# Mutating a nanobody against the ribosomal processing protease Prp

The target is the ribosomal processing cysteine protease Prp: MIKAIFQLNKSKQITGYRISGHALFLPKGMDIVCAGVSALTIAITNELRNDVSVDHDNGFISVSEVQPSLVNITLTHTLLSGLQSIAEQYPDNLTVEQLTSLEA

The starting binder is a 120-residue nanobody: EVQLLESGGGEVQPGGSLRLSCAASGFTIDDYITSWYRQAPGKQREWVSVIYPMGLTLYAESVKGRFTISRDNAKNTLYLQMSSLRAEDTAVYYCAREGGPYSGEEEKSWGQGTLVTVKP

Co-folded model of the target and the binder:
């Protein structure tokens, strides 16, 4: 199960996200989900503008302090929309959550 | 037994280049997420770069455009090509096989590190 959590501010702009989970080493049908999620996440993260905080540990990709420029808003909402489409087709393999106030 | 052995560290002038190698044994390198980290004297270890089994890569902002992660699957070896080196790149560099949920339940494995010193 891959878990994607998006952090939103009060204006519904994405300020961060975290992608984690057990996808890559499961049956081949689940490899498609891992490949899609990883490709979208890595490609979008690599195009974010301004100095964002990117961290990676134990297969977690954590992105924070995303500035709400037009480019970054477009890219992060594209990521959210793409992951939601994958989760719709593969609900047992990917969950996508949106949190307006993350206290952790 | 999983082992990672870094090499290629040394002293270099600012603007210079080095290529680090990480020879892996006990696992197949392109089946796992593998990474480079570094630790400067008196600082916390920080992530530098990662390569995924499918070949996609990420870099910390401080090294993006200057460092390139790669691997040679036939030699079971991970590489970090470093260029345009700066004094702030001075650190012990470690390679790692990532563990955790994405890589199953296997624990993260570390190499012993190789020292890179950038001198004026």
């Amino acid at each position: 199960m891959i878990k994607a959590i998006f952090q939103l501010n009060k204006s519904k702009q994405i300020t961060g996200y975290r992608i984690s989970g057990h996808a890559l080493f499961l049956p081949k049908g689940m490899d498609i989900v891992c490949a899609g999620v990883s490709a979208l996440t890595i490609a979008i993260t690599n195009e974010l503008r301004n100095d964002v905080s990117v961290d990676h540990d134990n297969g977690f990709i954590s992105v924070s302090e995303v500035q709400p420029s037009l480019v970054n808003i477009t890219l992060t909402h594209t990521l959210l929309s793409g992951l939601q489409s994958i989760a719709e087709q593969y609900p047992d393999n990917l969950t996508v959550e949106q949190l307006t106030s993350l206290e952790a | 037994e999983v082992q990672l052995l870094e090499s290629g560290g040394g002293e270099v002038q600012p603007g210079g280049s080095l290529r680090l190698s990480c020879a892996a044994s006990g696992f197949t390198i392109d089946d796992y997420i593998t990474s480079w980290y570094r630790q400067a004297p008196g600082k916390q270890r920080e992530w530098v770069s990662v390569i995924y089994p499918m070949g996609l890569t990420l870099y910390a902002e401080s090294v993006k455009g200057r460092f390139t992660i790669s691997r040679d699957n036939a030699k079971n070896t991970l590489y970090l090509q470093m260029s345009s080196l700066r004094a702030e790149d001075t650190a012990v560099y470690y390679c790692a096989r990532e563990g955790g949920p994405y890589s199953g339940e296997e624990e993260k494995s570390w190499g012993q590190g190789t020292l890179v010193t950038v001198k004026p």

With each chain numbered sequentially, the site spans a helical face of Prp (A35, A39, I42, T45, N46), a strand carrying H56 and D57, and loops around H22 and N58. The binder's CDR2 lies against the helix, its CDR3 reaches the loops, and its W47, V50, Y52 and E98 gather around target H56.

All structures and outcomes here come from computation, and none has been measured. Each variant is made from the best design so far, called the reference, and compared with it.

## 1. K108→S

Binder K108, in CDR3, forms a salt bridge with target D57. With serine in its place, the prediction is about level, and the starting design remains the reference.

S108 has no lasting partner on Prp, and the binder shifts, bringing its P53 against target L26 and P27 while its Y52 loses a hydrogen bond to target H56. Either the salt bridge is worth little or the rearrangement makes up for it.

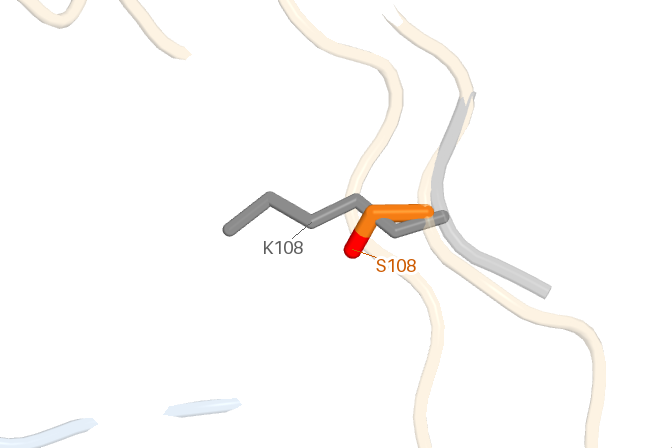
K108→S is shown with the old binder laid onto the new pose, the old side chain gray and the new one orange; target residues, blue in these close-ups, are too distant to appear here. Here and below, any dashes link polar atoms that lie close in one sampled model; only those that persist from model to model count as bonds in the text.

## 2. Y52→S and L58→Y

In CDR2, Y52 rests against target I42 and hydrogen-bonds to H56, while L58 meets target I42, T45 and I61. The pair of mutations gives a large predicted loss and is dropped.

The variant cannot be placed reliably on Prp. Removing one ring and adding another may spoil the fit around target I42, but the two effects cannot be separated.

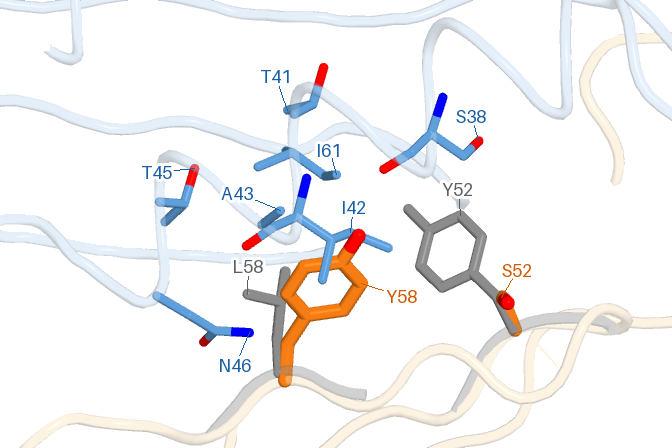
Y52→S and L58→Y are laid onto the earlier pose, near target I42, T45, N46 and I61.

## 3. L56→Y and G99→A

Binder L56 covers A39 and I42 on the target helix, and the backbone of G99, in CDR3, hydrogen-bonds to target N58. This variant comes out far behind in the prediction, so the reference stands.

No dependable binding orientation emerges. Both mutations add bulk where the chains already meet, and crowding at either could be responsible.

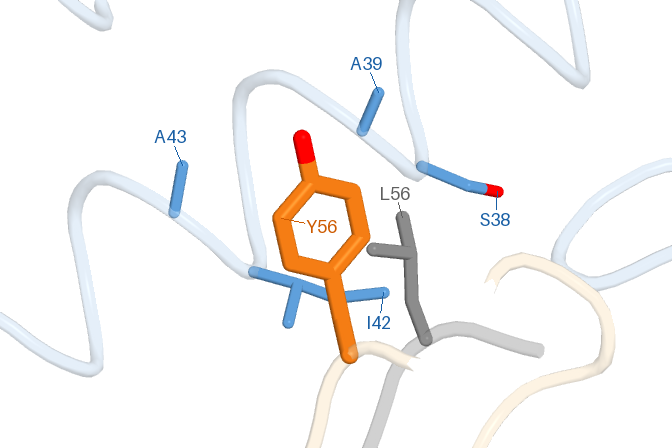
L56→Y is shown beside target S38, A39, I42 and A43.

## 4. S35→N

S35, in CDR1, only grazes target H56. Asparagine brings a predicted gain, and this variant becomes the reference.

N35 hydrogen-bonds to H56, probably because its longer side chain brings a polar group within reach of the imidazole. The pose also shifts: binder I33 now meets target L26 and N58, while binder W47 leaves target V54 and D55, and binder Y52 gives up its hydrogen bond to H56. Much the same shift accompanies K108→S without benefit, which points to the new bond as the useful part.

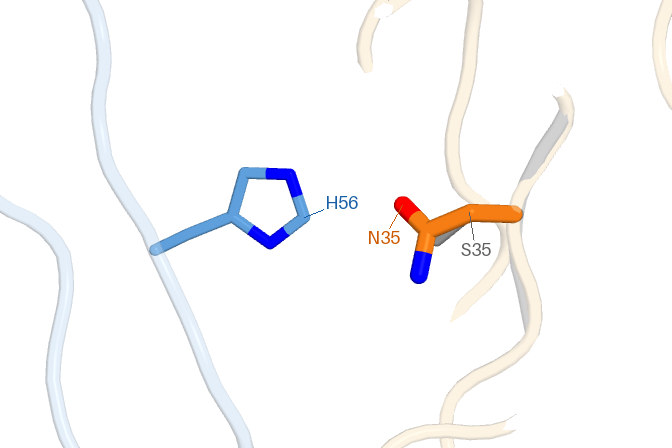
S35→N is shown beside target H56, with the old binder laid onto the new pose.

## 5. P101→Y

In the new reference, P101 of CDR3 leans on target L26. The tyrosine variant is far inferior by the score and is set aside.

Y101 keeps L26 and also reaches target H22 and A23, so the contacts alone do not explain the result. Perhaps fitting a large ring here strains the binder's loop.

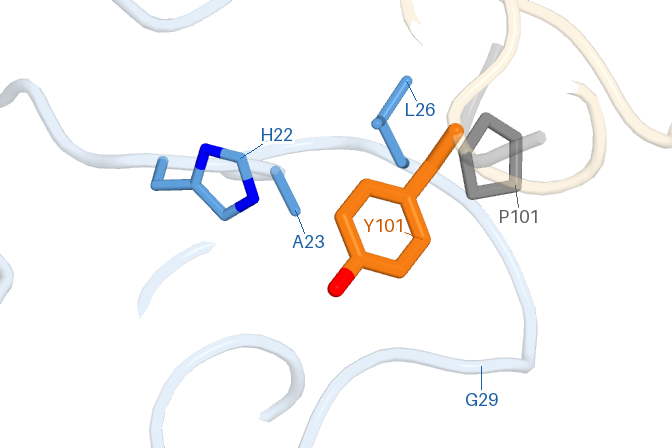
P101→Y is shown among target H22, A23, L26 and G29, with the old binder laid onto the new pose.

## 6. D31→Y and Y52→D

D31, in CDR1, sits at the fringe of target L26 and P27, whereas binder Y52 now lies against target F25 and I42. A large predicted loss follows, and neither mutation is kept.

The binder's placement becomes uncertain. Putting a carboxylate between two hydrophobic side chains is a likely cost, though a contribution from Y31 cannot be excluded.

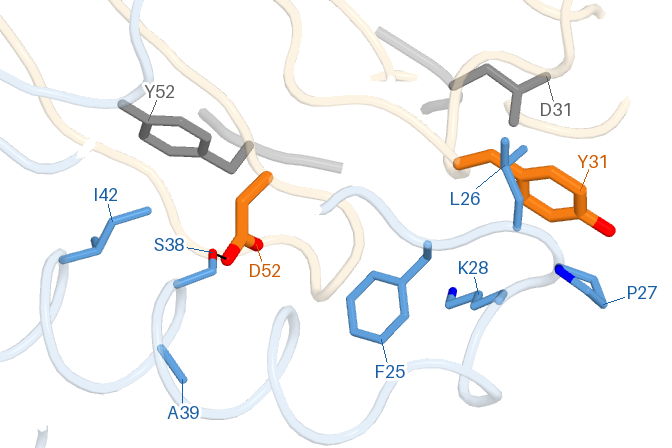
D31→Y and Y52→D are shown with target residues including F25, L26, P27 and I42.

## 7. P53→F

P53, in CDR2, nestles against L26 and P27 of the target loop. Phenylalanine puts the design far behind in the prediction, and proline stays.

F53 retains both partners and adds target M30. Elsewhere, binder I33 trades target L26 for F25, and binder Y102 loses target K28. The larger ring may disturb how its neighbours sit, or CDR2 may depend on the backbone restraint of proline.

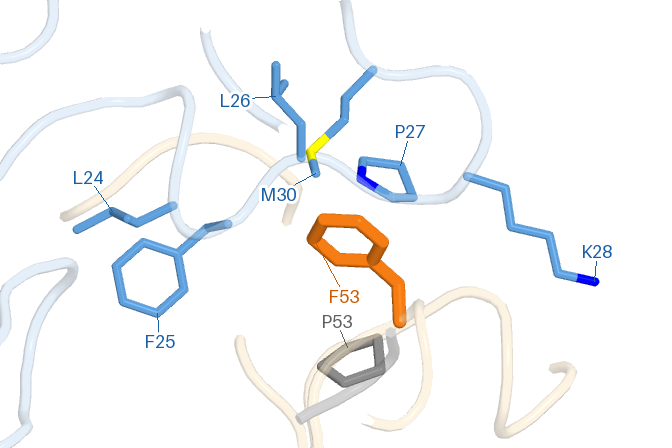
P53→F is shown beside target L24, F25, L26, P27, K28 and M30.

## 8. Y52→W

Binder Y52, the partner of target F25 and I42, now changes alone and stays aromatic. The result is a large predicted loss, leaving the reference unchanged.

There is no trustworthy pose to inspect. Aromatic character is evidently not enough, and taken with the serine and aspartate variants, this suggests a space suited to the size and shape of tyrosine.

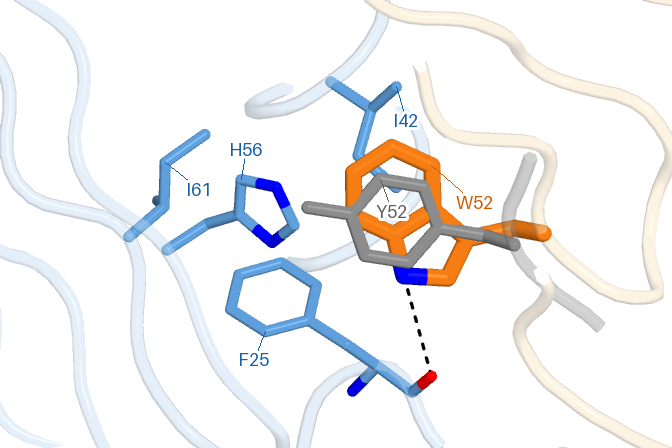
Y52→W is shown among target F25, I42, H56 and I61.

## 9. G100→M

G100, in CDR3, makes only glancing contact with target L26 and N58. By the score, methionine is far inferior, and it is not carried forward.

The complex no longer settles into a clear arrangement. Glycine allows tight turns and close approach, so it may matter here despite touching so little.

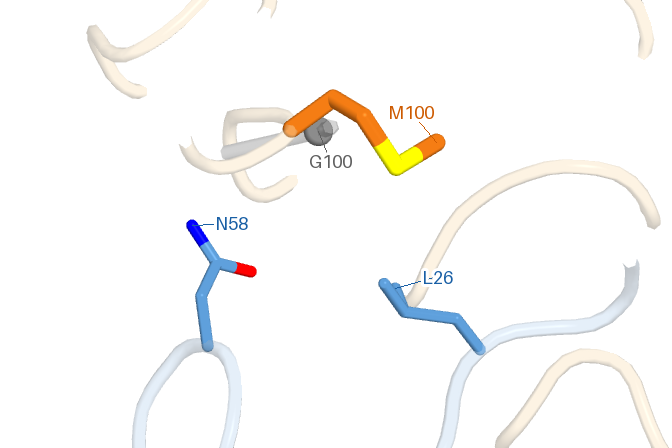
G100→M is shown near target L26 and N58.

## 10. N35→L

Binder N35 hydrogen-bonds to target H56, and leucine offers a similar size with no polar group. The swap produces a large predicted loss, so asparagine is retained.

L35 merely brushes the histidine. The binder shifts, regaining hydrogen bonds from its Y52 to target H56 and from its T57 backbone to target N46, but its I33 and P53 leave target L26. Position 35 appears to need a hydrogen-bonding group, and filling the space is no substitute.

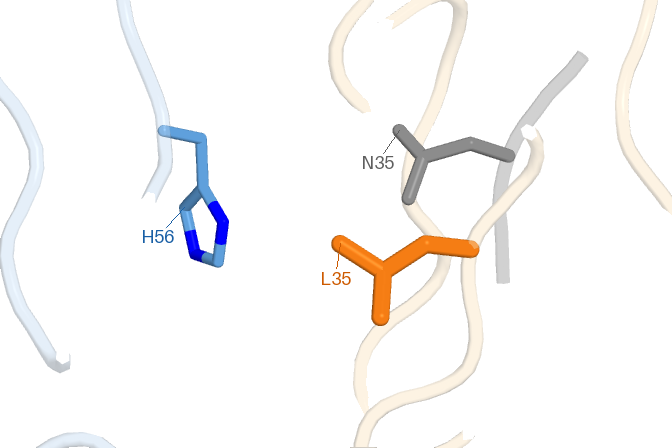
N35→L is shown next to target H56.

## 11. Y102→W

Y102, in CDR3, lies along target K28. With tryptophan the variant comes out far behind in the prediction and is discarded.

W102 has only slight contact with target N58. Binder D30 gains a salt bridge to K28, but binder I33 and G99 lose their hold on N58, and binder E98 approaches the like charge of target D57. The bigger ring seems to unsettle CDR3 at a cost the salt bridge cannot repay.

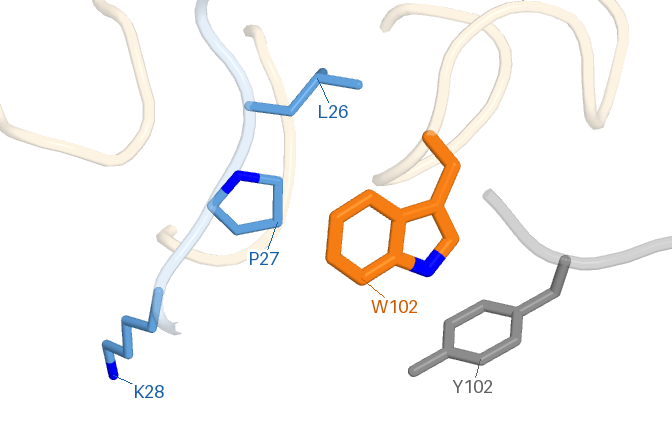
Y102→W is shown near target L26, P27 and K28, with the old binder laid onto the new pose.

## 12. L56→V

Binder L56, which sits on target A39 and I42, becomes a shorter residue that is still hydrophobic. The predicted loss is large, and leucine remains.

No reliable docking is found. Valine branches closer to the backbone and may fall short of the helix. Since the variant containing the larger tyrosine also loses, a specific fit for leucine is plausible.

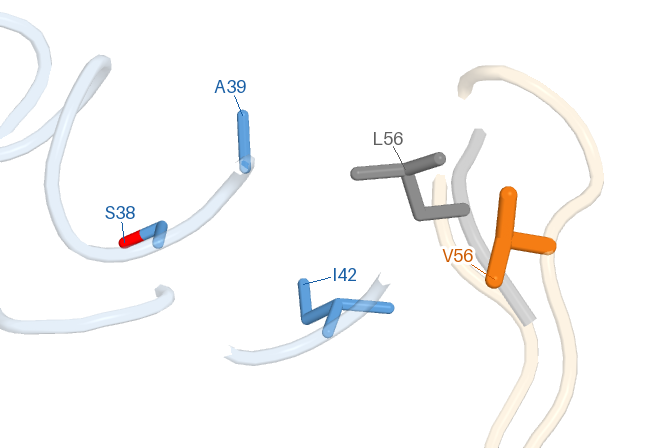
L56→V is shown against target S38, A39 and I42.

## 13. I33→L and N35→D

In CDR1, I33 contacts target L26 and N58, and N35 hydrogen-bonds to target H56. The double mutant comes out ahead in the prediction and takes over as the reference.

L33 lies against target D57 and N58, while D35 preserves the bond to H56. A carboxylate may be a better partner for histidine, particularly if the ring is protonated, and leucine may suit the end of the strand better. Neither is tested alone, so the gain belongs to the pair.

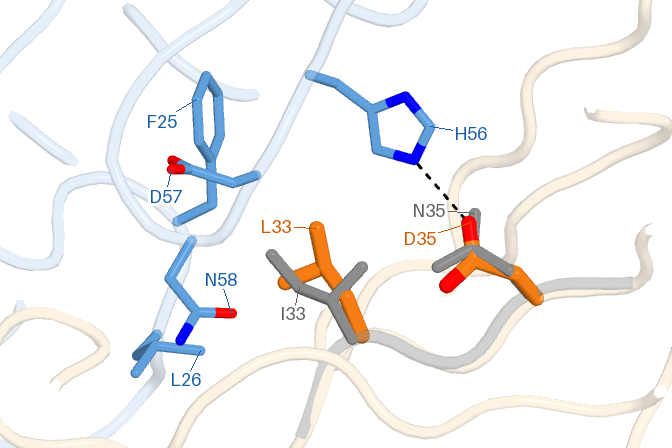
I33→L and N35→D are shown with target F25, L26, H56, D57 and N58.

## 14. G99→L

Binder G99 uses its backbone to hydrogen-bond to target N58. Leucine here is far inferior by the score, and the reference holds.

The backbone bond survives, but binder Y102 parts from target K28. The added side chain finds no new partner and may instead bend CDR3, with consequences further along the loop.

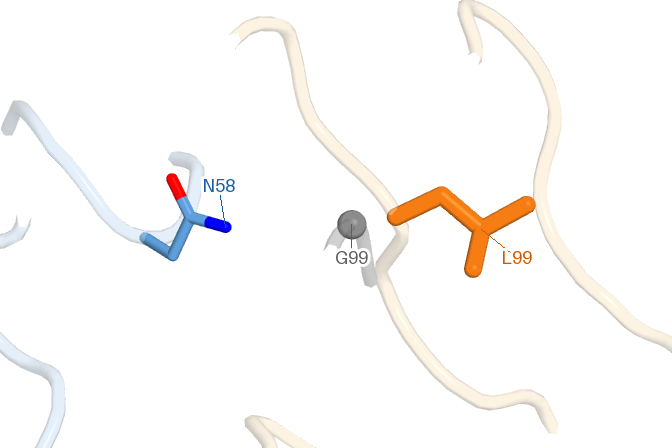
G99→L is shown beside target N58.

## 15. L56→R and P101→A

Binder L56 contacts target A39 and I42, and binder P101 contacts target L26. Together the mutations bring a large predicted loss, and both are left behind.

The pose is too uncertain to assign contacts. A long, charged arginine is a poor chemical match for that hydrophobic patch, and L56→V already shows the position to be sensitive. The effect of alanine at 101 remains unknown.

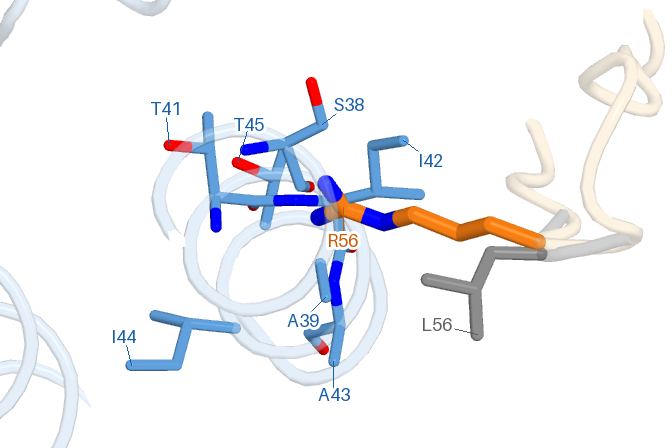
L56→R is laid onto the earlier pose, near target residues including S38, A39, I42 and T45.

## 16. P101→G

Binder P101, still resting on target L26, now loses its ring altogether. The variant is superior by the score and becomes the reference.

G101 itself only skims target H22, A23 and N58, and the firmer new contacts lie elsewhere. Binder L33 meets target F25 and makes a backbone hydrogen bond to N58, while binder E98 hydrogen-bonds to target H56. A small, flexible residue probably lets its neighbours settle closer, which would also fit the loss with tyrosine.

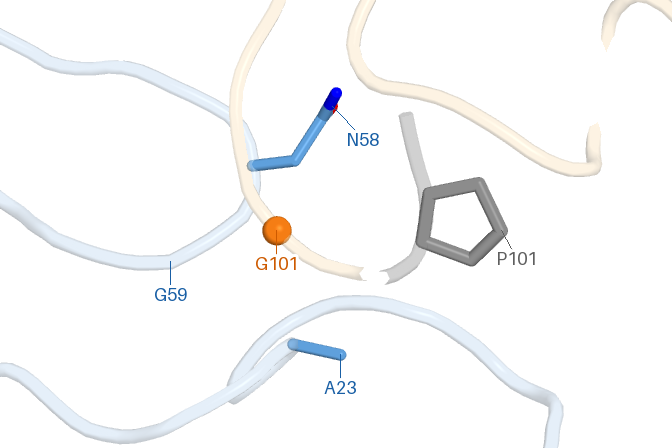
P101→G is shown near target A23, N58 and G59, with the old binder laid onto the new pose.

## The final design and what Prp asks of a binder

The best design overall is variant 16: EVQLLESGGGEVQPGGSLRLSCAASGFTIDDYLTDWYRQAPGKQREWVSVIYPMGLTLYAESVKGRFTISRDNAKNTLYLQMSSLRAEDTAVYYCAREGGGYSGEEEKSWGQGTLVTVKP

It carries I33→L, S35→D (by way of asparagine) and P101→G. It comes out far ahead of the start in the prediction, with a confidently modelled interface.

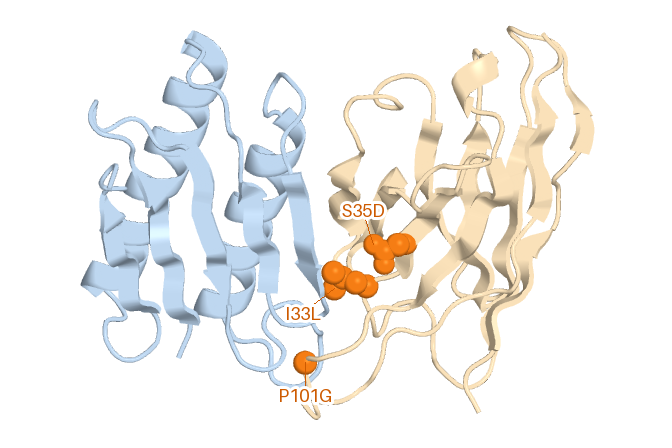
The final complex has Prp in pale blue and the binder in pale orange, with the side chains that differ from the start as orange spheres.

The predictions favor a polar grip on target H56 and N58. Binder position 35 does best with a side chain that can hydrogen-bond to the histidine, either asparagine or, alongside L33, aspartate. Binder W47, V50 and E98 complete the surroundings of H56, while the backbones of L33, E98 and G99 engage N58.

On the helix and neighbouring loop, they favor closely fitted hydrophobic side chains: binder Y52 against target F25 and I42, binder L56 and L58 around I42, and binder P53 and Y102 along target L26 to K28. In CDR3 they favor glycine at 99, 100 and 101, whereas the salt bridge from K108 looks dispensable in the starting design.

The changes to avoid, by these predictions, are bulk in that glycine stretch or at 53, a nonpolar residue at 35, and even conservative resizing at 52, 56 or 102.